The target was an ArsR family transcriptional regulator from the Patescibacteria group.

Target sequence: MNKELFSFIRAIGEPKRMLILNHLKKECCVGELWKRLGMAQNLTSHHLRVLKQAKLIKSEKRGLKVVYELNQENINKNLKILEGYLKK

Starting binder sequence: SKVSKKDYKSYRKIYKDLRKDYKDDEDAKDLLELLKGLFEDADYYFEYIDEDYFTKEEYDYLNAAFDMIKAMNNGASTKEVSKIFIDYLKSL

Predicted structure:
Amino acid sequence: MNKELFSFIRAIGEPKRMLILNHLKKECCVGELWKRLGMAQNLTSHHLRVLKQAKLIKSEKRGLKVVYELNQENINKNLKILEGYLKK
Amino acid sequence: SKVSKKDYKSYRKIYKDLRKDYKDDEDAKDLLELLKGLFEDADYYFEYIDEDYFTKEEYDYLNAAFDMIKAMNNGASTKEVSKIFIDYLKSL
């Protein structure tokens, strides 16, 4: 199993990170995501860092707020890689 | 099954020892990177979240990481240890 696949499965295997990705699938988030998800702030920041390092989400400052959105292209790429691995 | 903070600390010590033992093993390199990520998650759960608030899904995730460490400590191959996490993913 290669490094890219390990990075992806680590990122999606944790339940709260899947919750974050599903939320962002419906709308990008402006401001404090942890409040919207009802999660602890430090835990949410940790999960967002992991997702960003895996290149599954993007962030951008807009004034005093941060906007988060899916990196759908990279998510789709990694899903194809995982599907190929699981079929073997 | 539920895992106490005491149990987590024991598994974390085993993980740290295994990381030293395998640091120059090229076949284990990618597995060690995965385990590093899993234990970073475990650290955040046990340092910041009351165990009474862990969901079943979070326990399943944490136990997958701990099962990998137990297997590795008992001599399982890197392929066998990696399969534990793959089986966890398939169970979702």

All structures and changes in binding described here were computed, not measured.

The first mutant, D41A+S82V, was predicted to bind far more weakly than the starting binder, which remained the working design. On the binder's second helix, D41 had formed salt bridges with target R10 and R17 and a hydrogen bond with target H46. Alanine could make none of these and simply rested against target E14, while binder G37 and E40 also lost their bonds to R10. On the fourth helix, V82 made fuller contact with target F6 than serine had. Losing the aspartate's polar network was the likelier cause, although the two mutations were not separated.

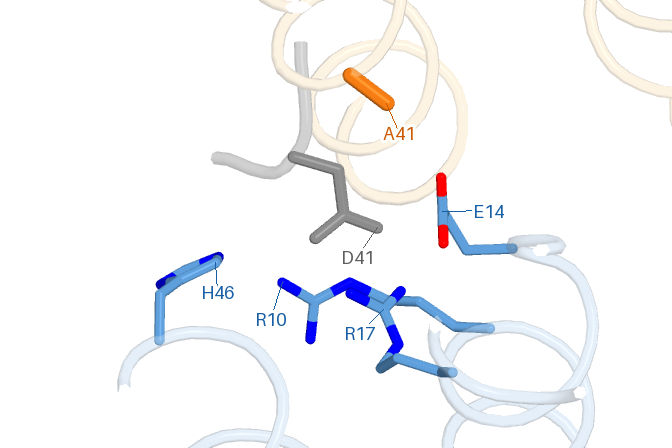
Binder D41A with target R10, E14, R17 and H46, showing the old side chain in gray, the new one in orange and the target's residues in blue. Here and below, any dashes link polar atoms that lie close in one sampled model; the text goes by what most predictions agree on, which may be fewer bonds.

L34A+D41P was predicted to diminish binding sharply. Binder L34 had lain against target F6 and R10, two helical turns from D41, and with both replaced the binder could not be placed reliably on the target. Alanine offers much less hydrophobic surface, while proline removes the charge and tends to disrupt a helix, so either could have been responsible.

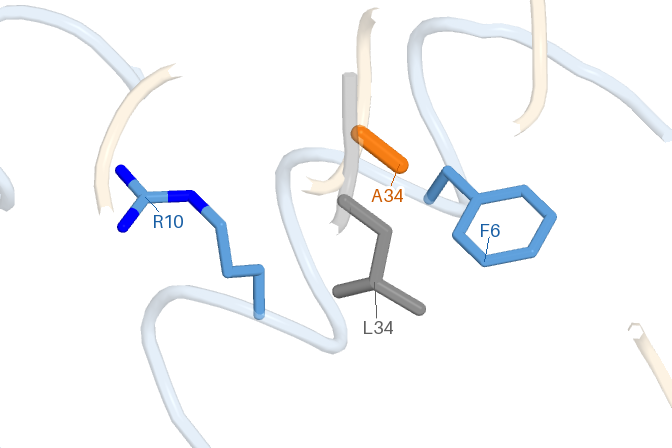
Binder L34A with target F6 and R10.

I86V was predicted to be harmless, but brought no clear gain and was not kept. On the fourth helix, binder I86 had touched target M1 and Y85. The shorter valine kept only Y85, suggesting that the contact with M1 contributed little.

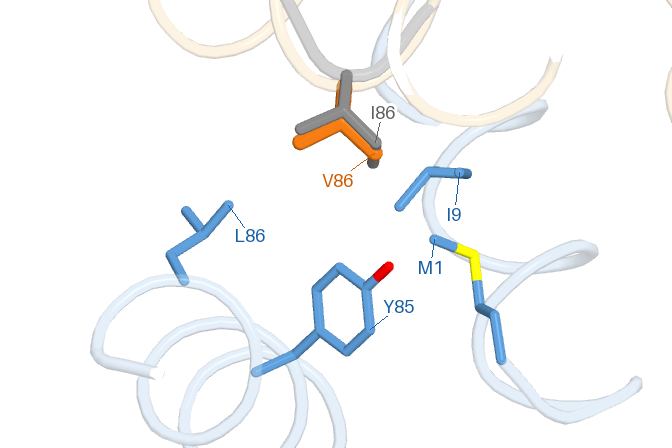
Binder I86V among target M1, I9, Y85 and L86.

With E40D+L92F, predicted binding stayed about the same, and the working design was retained. Binder E40 had formed salt bridges with target R10 and R49, but aspartate, one carbon shorter, only grazed target R10 and H46. Binder D41 also lost its bridge to R10. At the binder's C terminus, F92 settled against target G13, which leucine had hardly reached. Either these contacts mattered little or the gain offset the losses.

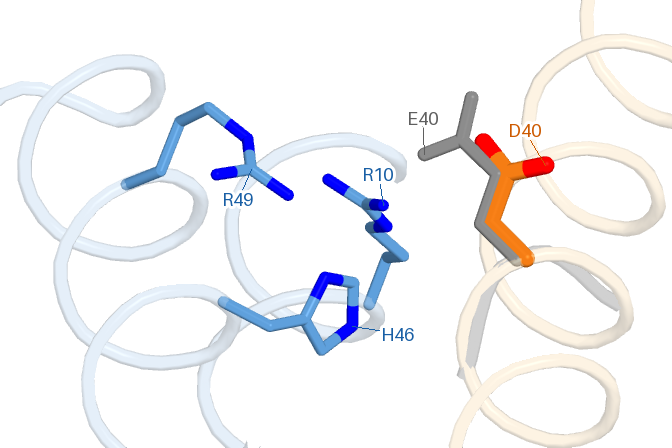
Binder E40D with target R10, H46 and R49.

G37A was expected to hurt binding badly. In the second helix, binder G37 had made a backbone hydrogen bond with target R10. Alanine preserved that bond and added packing against the arginine, and binder E58 gained packing on target K16, so the contacts did not explain the result. One possibility was that glycine left room for R10 that even a methyl group intruded upon.

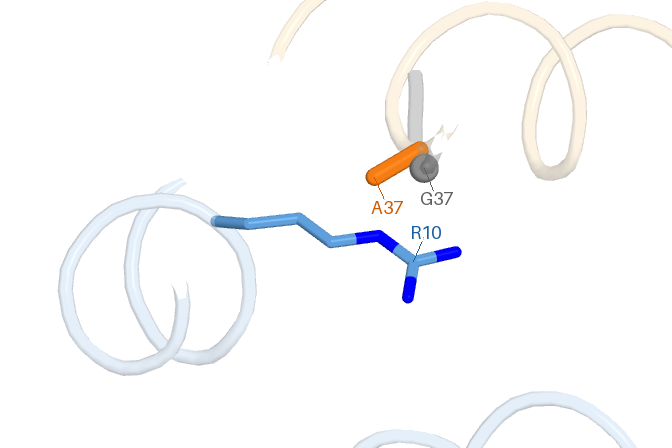
Binder G37A beside target R10.

The double mutant E57F+Y88D was predicted to weaken binding greatly. On the third helix, F57 lay against target P15 as the glutamate had. On the fourth, binder Y88 had covered target G13 and hydrogen-bonded to its backbone, whereas aspartate found no lasting partner. Other contacts shifted too: binder Y61 gained a hydrogen bond to target R17 but left P15, and binder L89 came away from target I9. Neither mutation could be blamed individually.

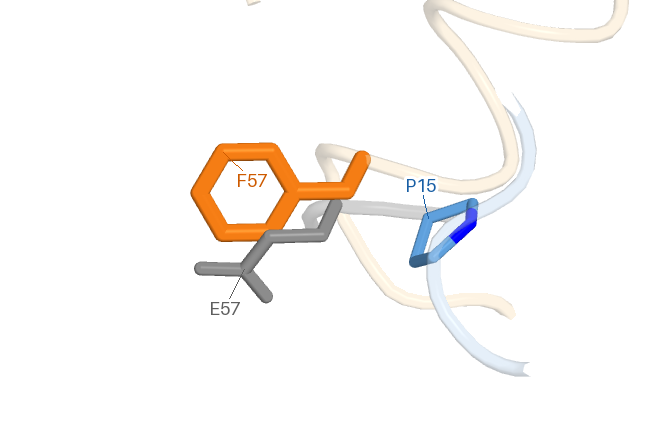
Binder E57F beside target P15.

D41L, made on its own, was predicted to be very harmful. The bonds from binder D41 to target R10, R17 and H46 gave way to a complex with no dependable arrangement. Leucine branches much as aspartate does, but it cannot pair with arginine or accept a side-chain hydrogen bond. This single mutation suggested that the site needed the carboxylate's chemistry, consistent with the earlier alanine and proline mutants.

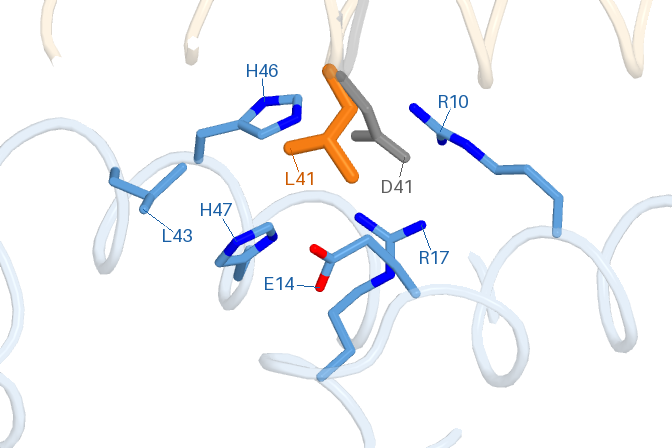
Binder D41L laid onto the earlier design's pose, with target R10, E14, R17, L43, H46 and H47.

E58Q+Y61N was predicted to bind much more weakly. Both positions sat on the binder's third helix, where E58 had paired with target K16 despite lying near the like charge of target E14, and Y61 had spread across target G13, E14 and P15. No trustworthy placement emerged for the mutant. Any relief from charge repulsion was apparently outweighed by losing the salt bridge, the aromatic ring or both.

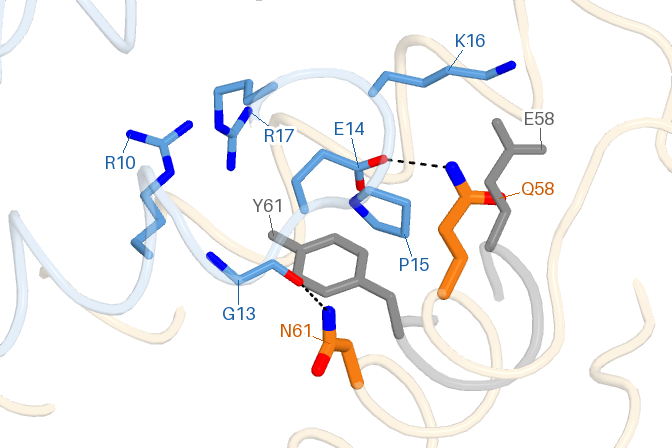
Binder E58Q+Y61N with target R10, G13, E14, P15, K16 and R17.

For Y61E, the prediction was a large weakening of binding. Where the binder's tyrosine had covered target G13 through P15, glutamate touched only E14 and put a negative charge beside it. A new hydrogen bond from binder Y48 to target N42 and packing of binder L92 on target G13 did not compensate. Lost surface and charge repulsion probably both contributed.

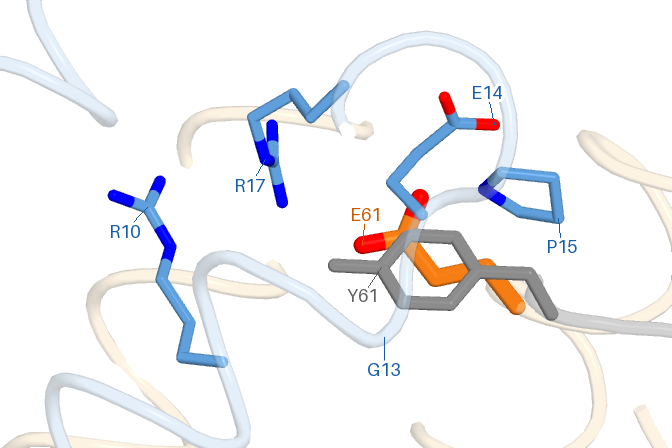
Binder Y61E with target R10, G13, E14, P15 and R17.

L38I was predicted to strengthen binding, and this mutant became the working design. Binder L38, on the second helix, had only brushed target R10, and isoleucine made no consistent contact with the target at all. Binder D41 even lost its bridge to R10, while keeping target R17 and H46. The contacts offered no explanation for the gain, though the differently branched side chain may have altered packing within the binder.

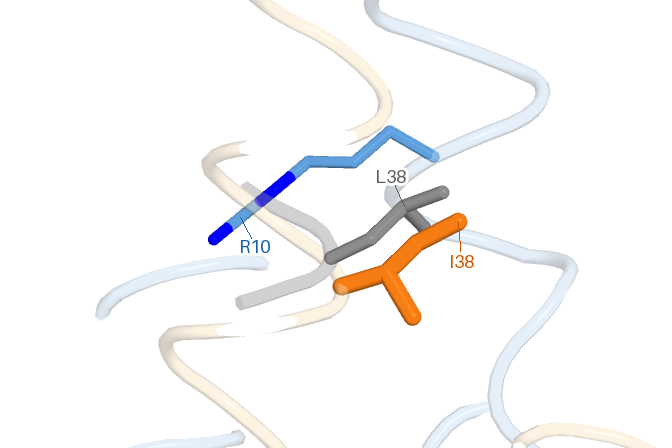
Binder L38I near target R10.

Added to the L38I design, I86L was predicted to leave binding essentially unchanged and was not adopted. The new leucine still touched target M1 but exchanged target Y85 for target L86, whose backbone also gained a hydrogen bond from binder K90. Together with the valine mutant, this suggested a hydrophobic patch tolerant of different side-chain shapes.

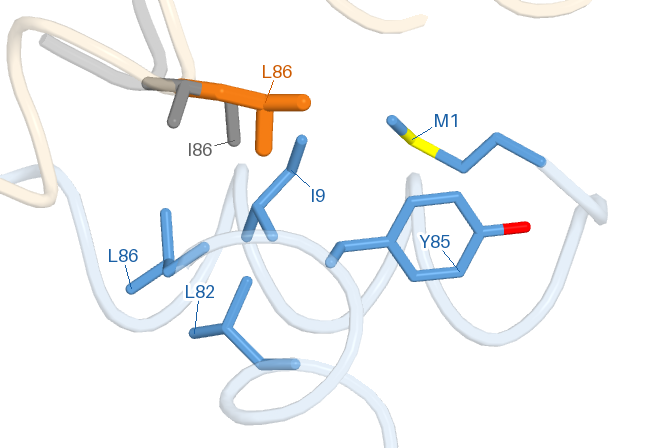
Binder I86L among target M1, I9, L82, Y85 and L86.

G37D was predicted to diminish binding. In the working design, binder G37 made only glancing contact with target R10, whereas aspartate pressed against it and formed a salt bridge. However, binder E40 lost its own bridge to R10, and binder D30 lost contact with target K3. The new ion pair thus seemed to replace an existing one. Its favorable charge may have partly repaid the cost of crowding, which would fit the larger penalty for alanine.

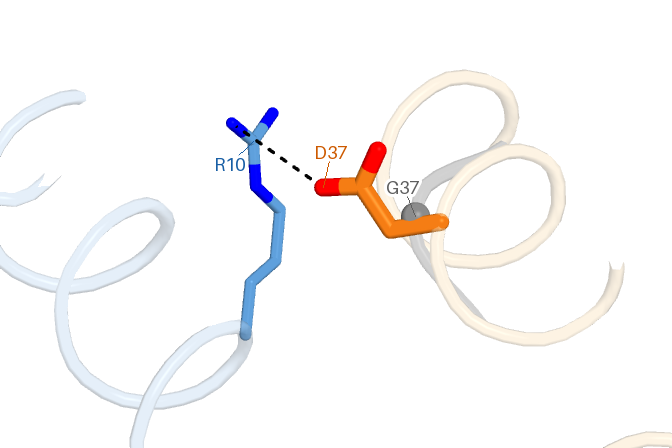
Binder G37D beside target R10.

L34M was expected to neither help nor hurt, and the leucine stayed. Methionine preserved the contacts with target F6 and R10 and extended to target I9. Binder D30 gained a hydrogen bond to the backbone of target K3, binder S82 met F6, and the salt bridge with R10 passed from binder E40 to D41. The position appeared to accept another sizeable hydrophobic residue, but extra contacts did not translate into tighter predicted binding.

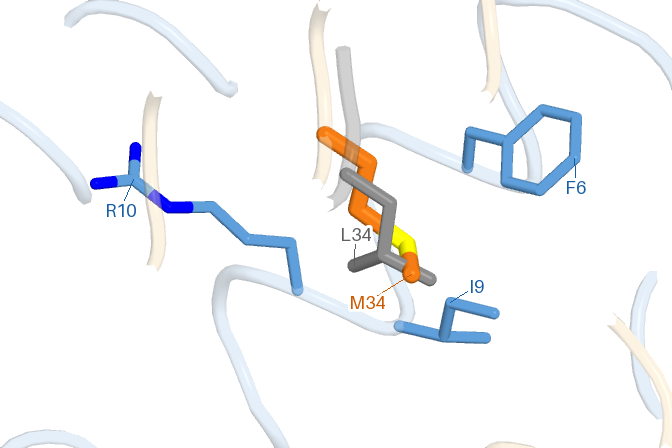
Binder L34M with target F6, I9 and R10.

D41Y was predicted to weaken binding severely. In the working design, the aspartate held target R17 through a salt bridge and target H46 through a hydrogen bond, and with tyrosine there the binder's position became uncertain. A hydroxyl on a bulky, neutral ring was evidently no substitute for a compact charged group. Small, cyclic, aliphatic and aromatic replacements had now all appeared in much poorer mutants.

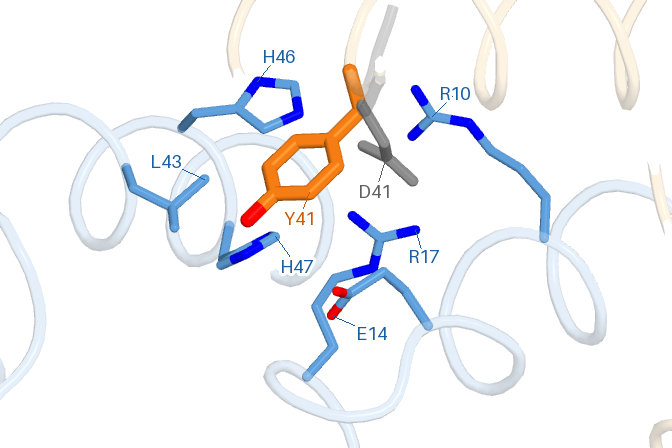
Binder D41Y laid onto the earlier design's pose, with target R10, E14, R17, L43, H46 and H47.

L31H was predicted to be harmless without being helpful, so it was not carried forward. On the second helix, binder L31 touched target F6 in the working design, and histidine did the same, while binder I86 picked up a contact with target L86. The imidazole ring could apparently lie against the phenylalanine about as well as leucine, despite being more polar.

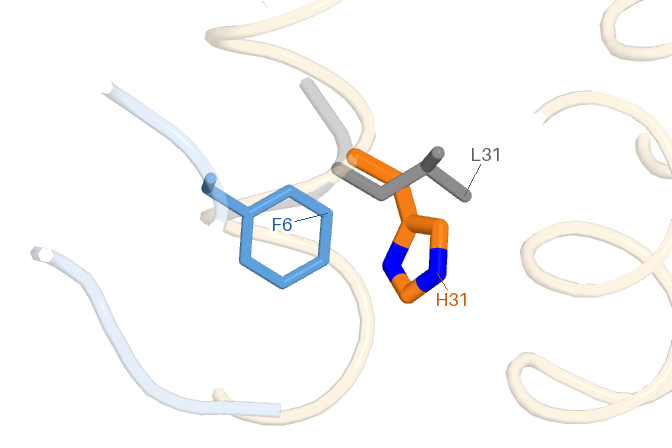
Binder L31H beside target F6.

The Y61F mutant was predicted to bind more weakly. Phenylalanine covered target G13, E14 and P15 just as tyrosine had. Binder D41 also regained its bridge to target R10, and binder E58 no longer sat close to E14, so the contacts did not account for the decline. Since only a hydroxyl had been removed, that group presumably contributed something, perhaps by suiting the polar surroundings near target R17.

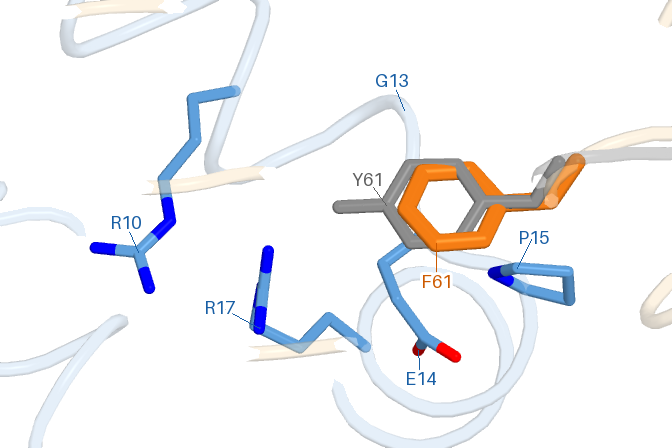
Binder Y61F with target R10, G13, E14, P15 and R17.

E57D+L92N was expected to hurt binding. The shorter acid at binder position 57 still met target P15, while asparagine at the C terminus gave up leucine's faint contact with target G13. These small differences gave no clear explanation, and the effect could not be assigned to one mutation. The working design still carried only L38I.

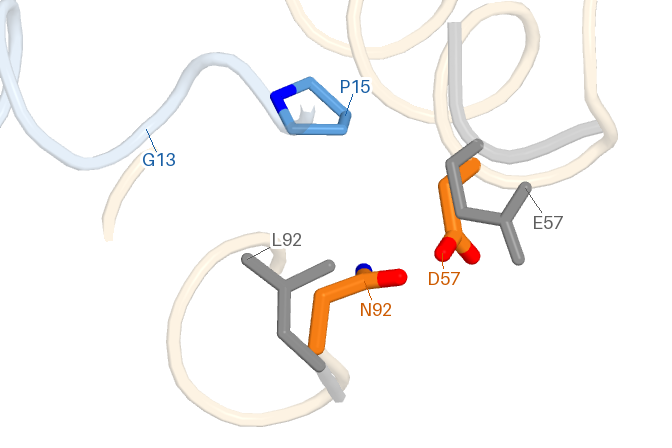
Binder E57D+L92N with target G13 and P15.

S82I+Y88N was predicted to boost binding, and both mutations entered the working design. On the fourth helix, binder S82 had only skimmed target M1 and F6, whereas isoleucine nestled against the hydrophobic cluster of target F6, I9 and Y85. Binder N88 lost the tyrosine's packing and hydrogen bond at target G13. Elsewhere, binder D30 gained hydrogen bonds to the backbone of target N2 and K3, binder L34 left F6, and binder I86 left M1 and Y85. Filling the cluster was a plausible source of the gain, but neither mutation was tested alone. The result did suggest that losing Y88's contacts was not enough to explain the earlier E57F+Y88D outcome.

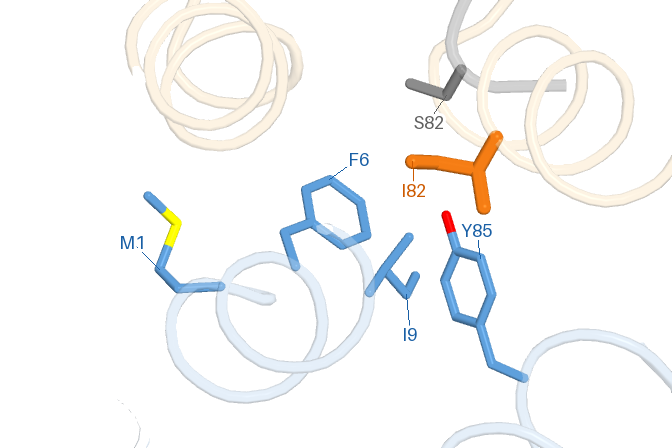
Binder S82I among target M1, F6, I9 and Y85.

The best design overall was L38I+S82I+Y88N. It was predicted to bind far more tightly than the starting binder, and its interface was modelled with confidence.

Final binder sequence: SKVSKKDYKSYRKIYKDLRKDYKDDEDAKDLLELLKGIFEDADYYFEYIDEDYFTKEEYDYLNAAFDMIKAMNNGASTKEVIKIFIDNLKSL

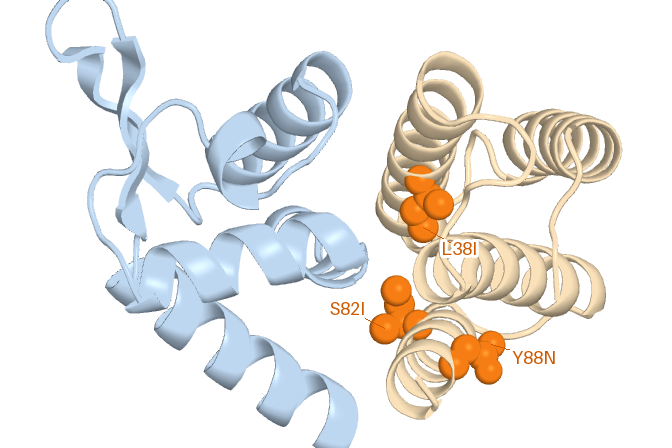
The whole final complex, with the target in pale blue, the binder in pale orange and the side chains changed by L38I+S82I+Y88N as orange spheres.

Taken together, the predictions favored a binder that met the target's basic patch with an aspartate at position 41, which in the final design bonded to target R10, R17 and H46. Binder E40 also paired with R10 but seemed less essential. Nearby, glycine was preferred at binder position 37, and isoleucine over leucine at 38, the latter for no reason visible at the interface. At binder position 61 the preference was for tyrosine, whose ring covered target G13, E14 and P15 and which, in the final complex, hydrogen-bonded to target R17.

The hydrophobic surface around target F6, I9, Y85 and L86 appeared to suit nonpolar side chains from the fourth helix, including binder I82 (favored together with N88), F85 and I86. There was latitude here, since binder position 86 accepted valine or leucine, and on the second helix position 34 accepted methionine and 31 histidine. The predictions argued against replacing binder D41 with a neutral residue, adding a side chain at G37, or stripping Y61 of its ring or hydroxyl, especially if that placed another acid next to target E14.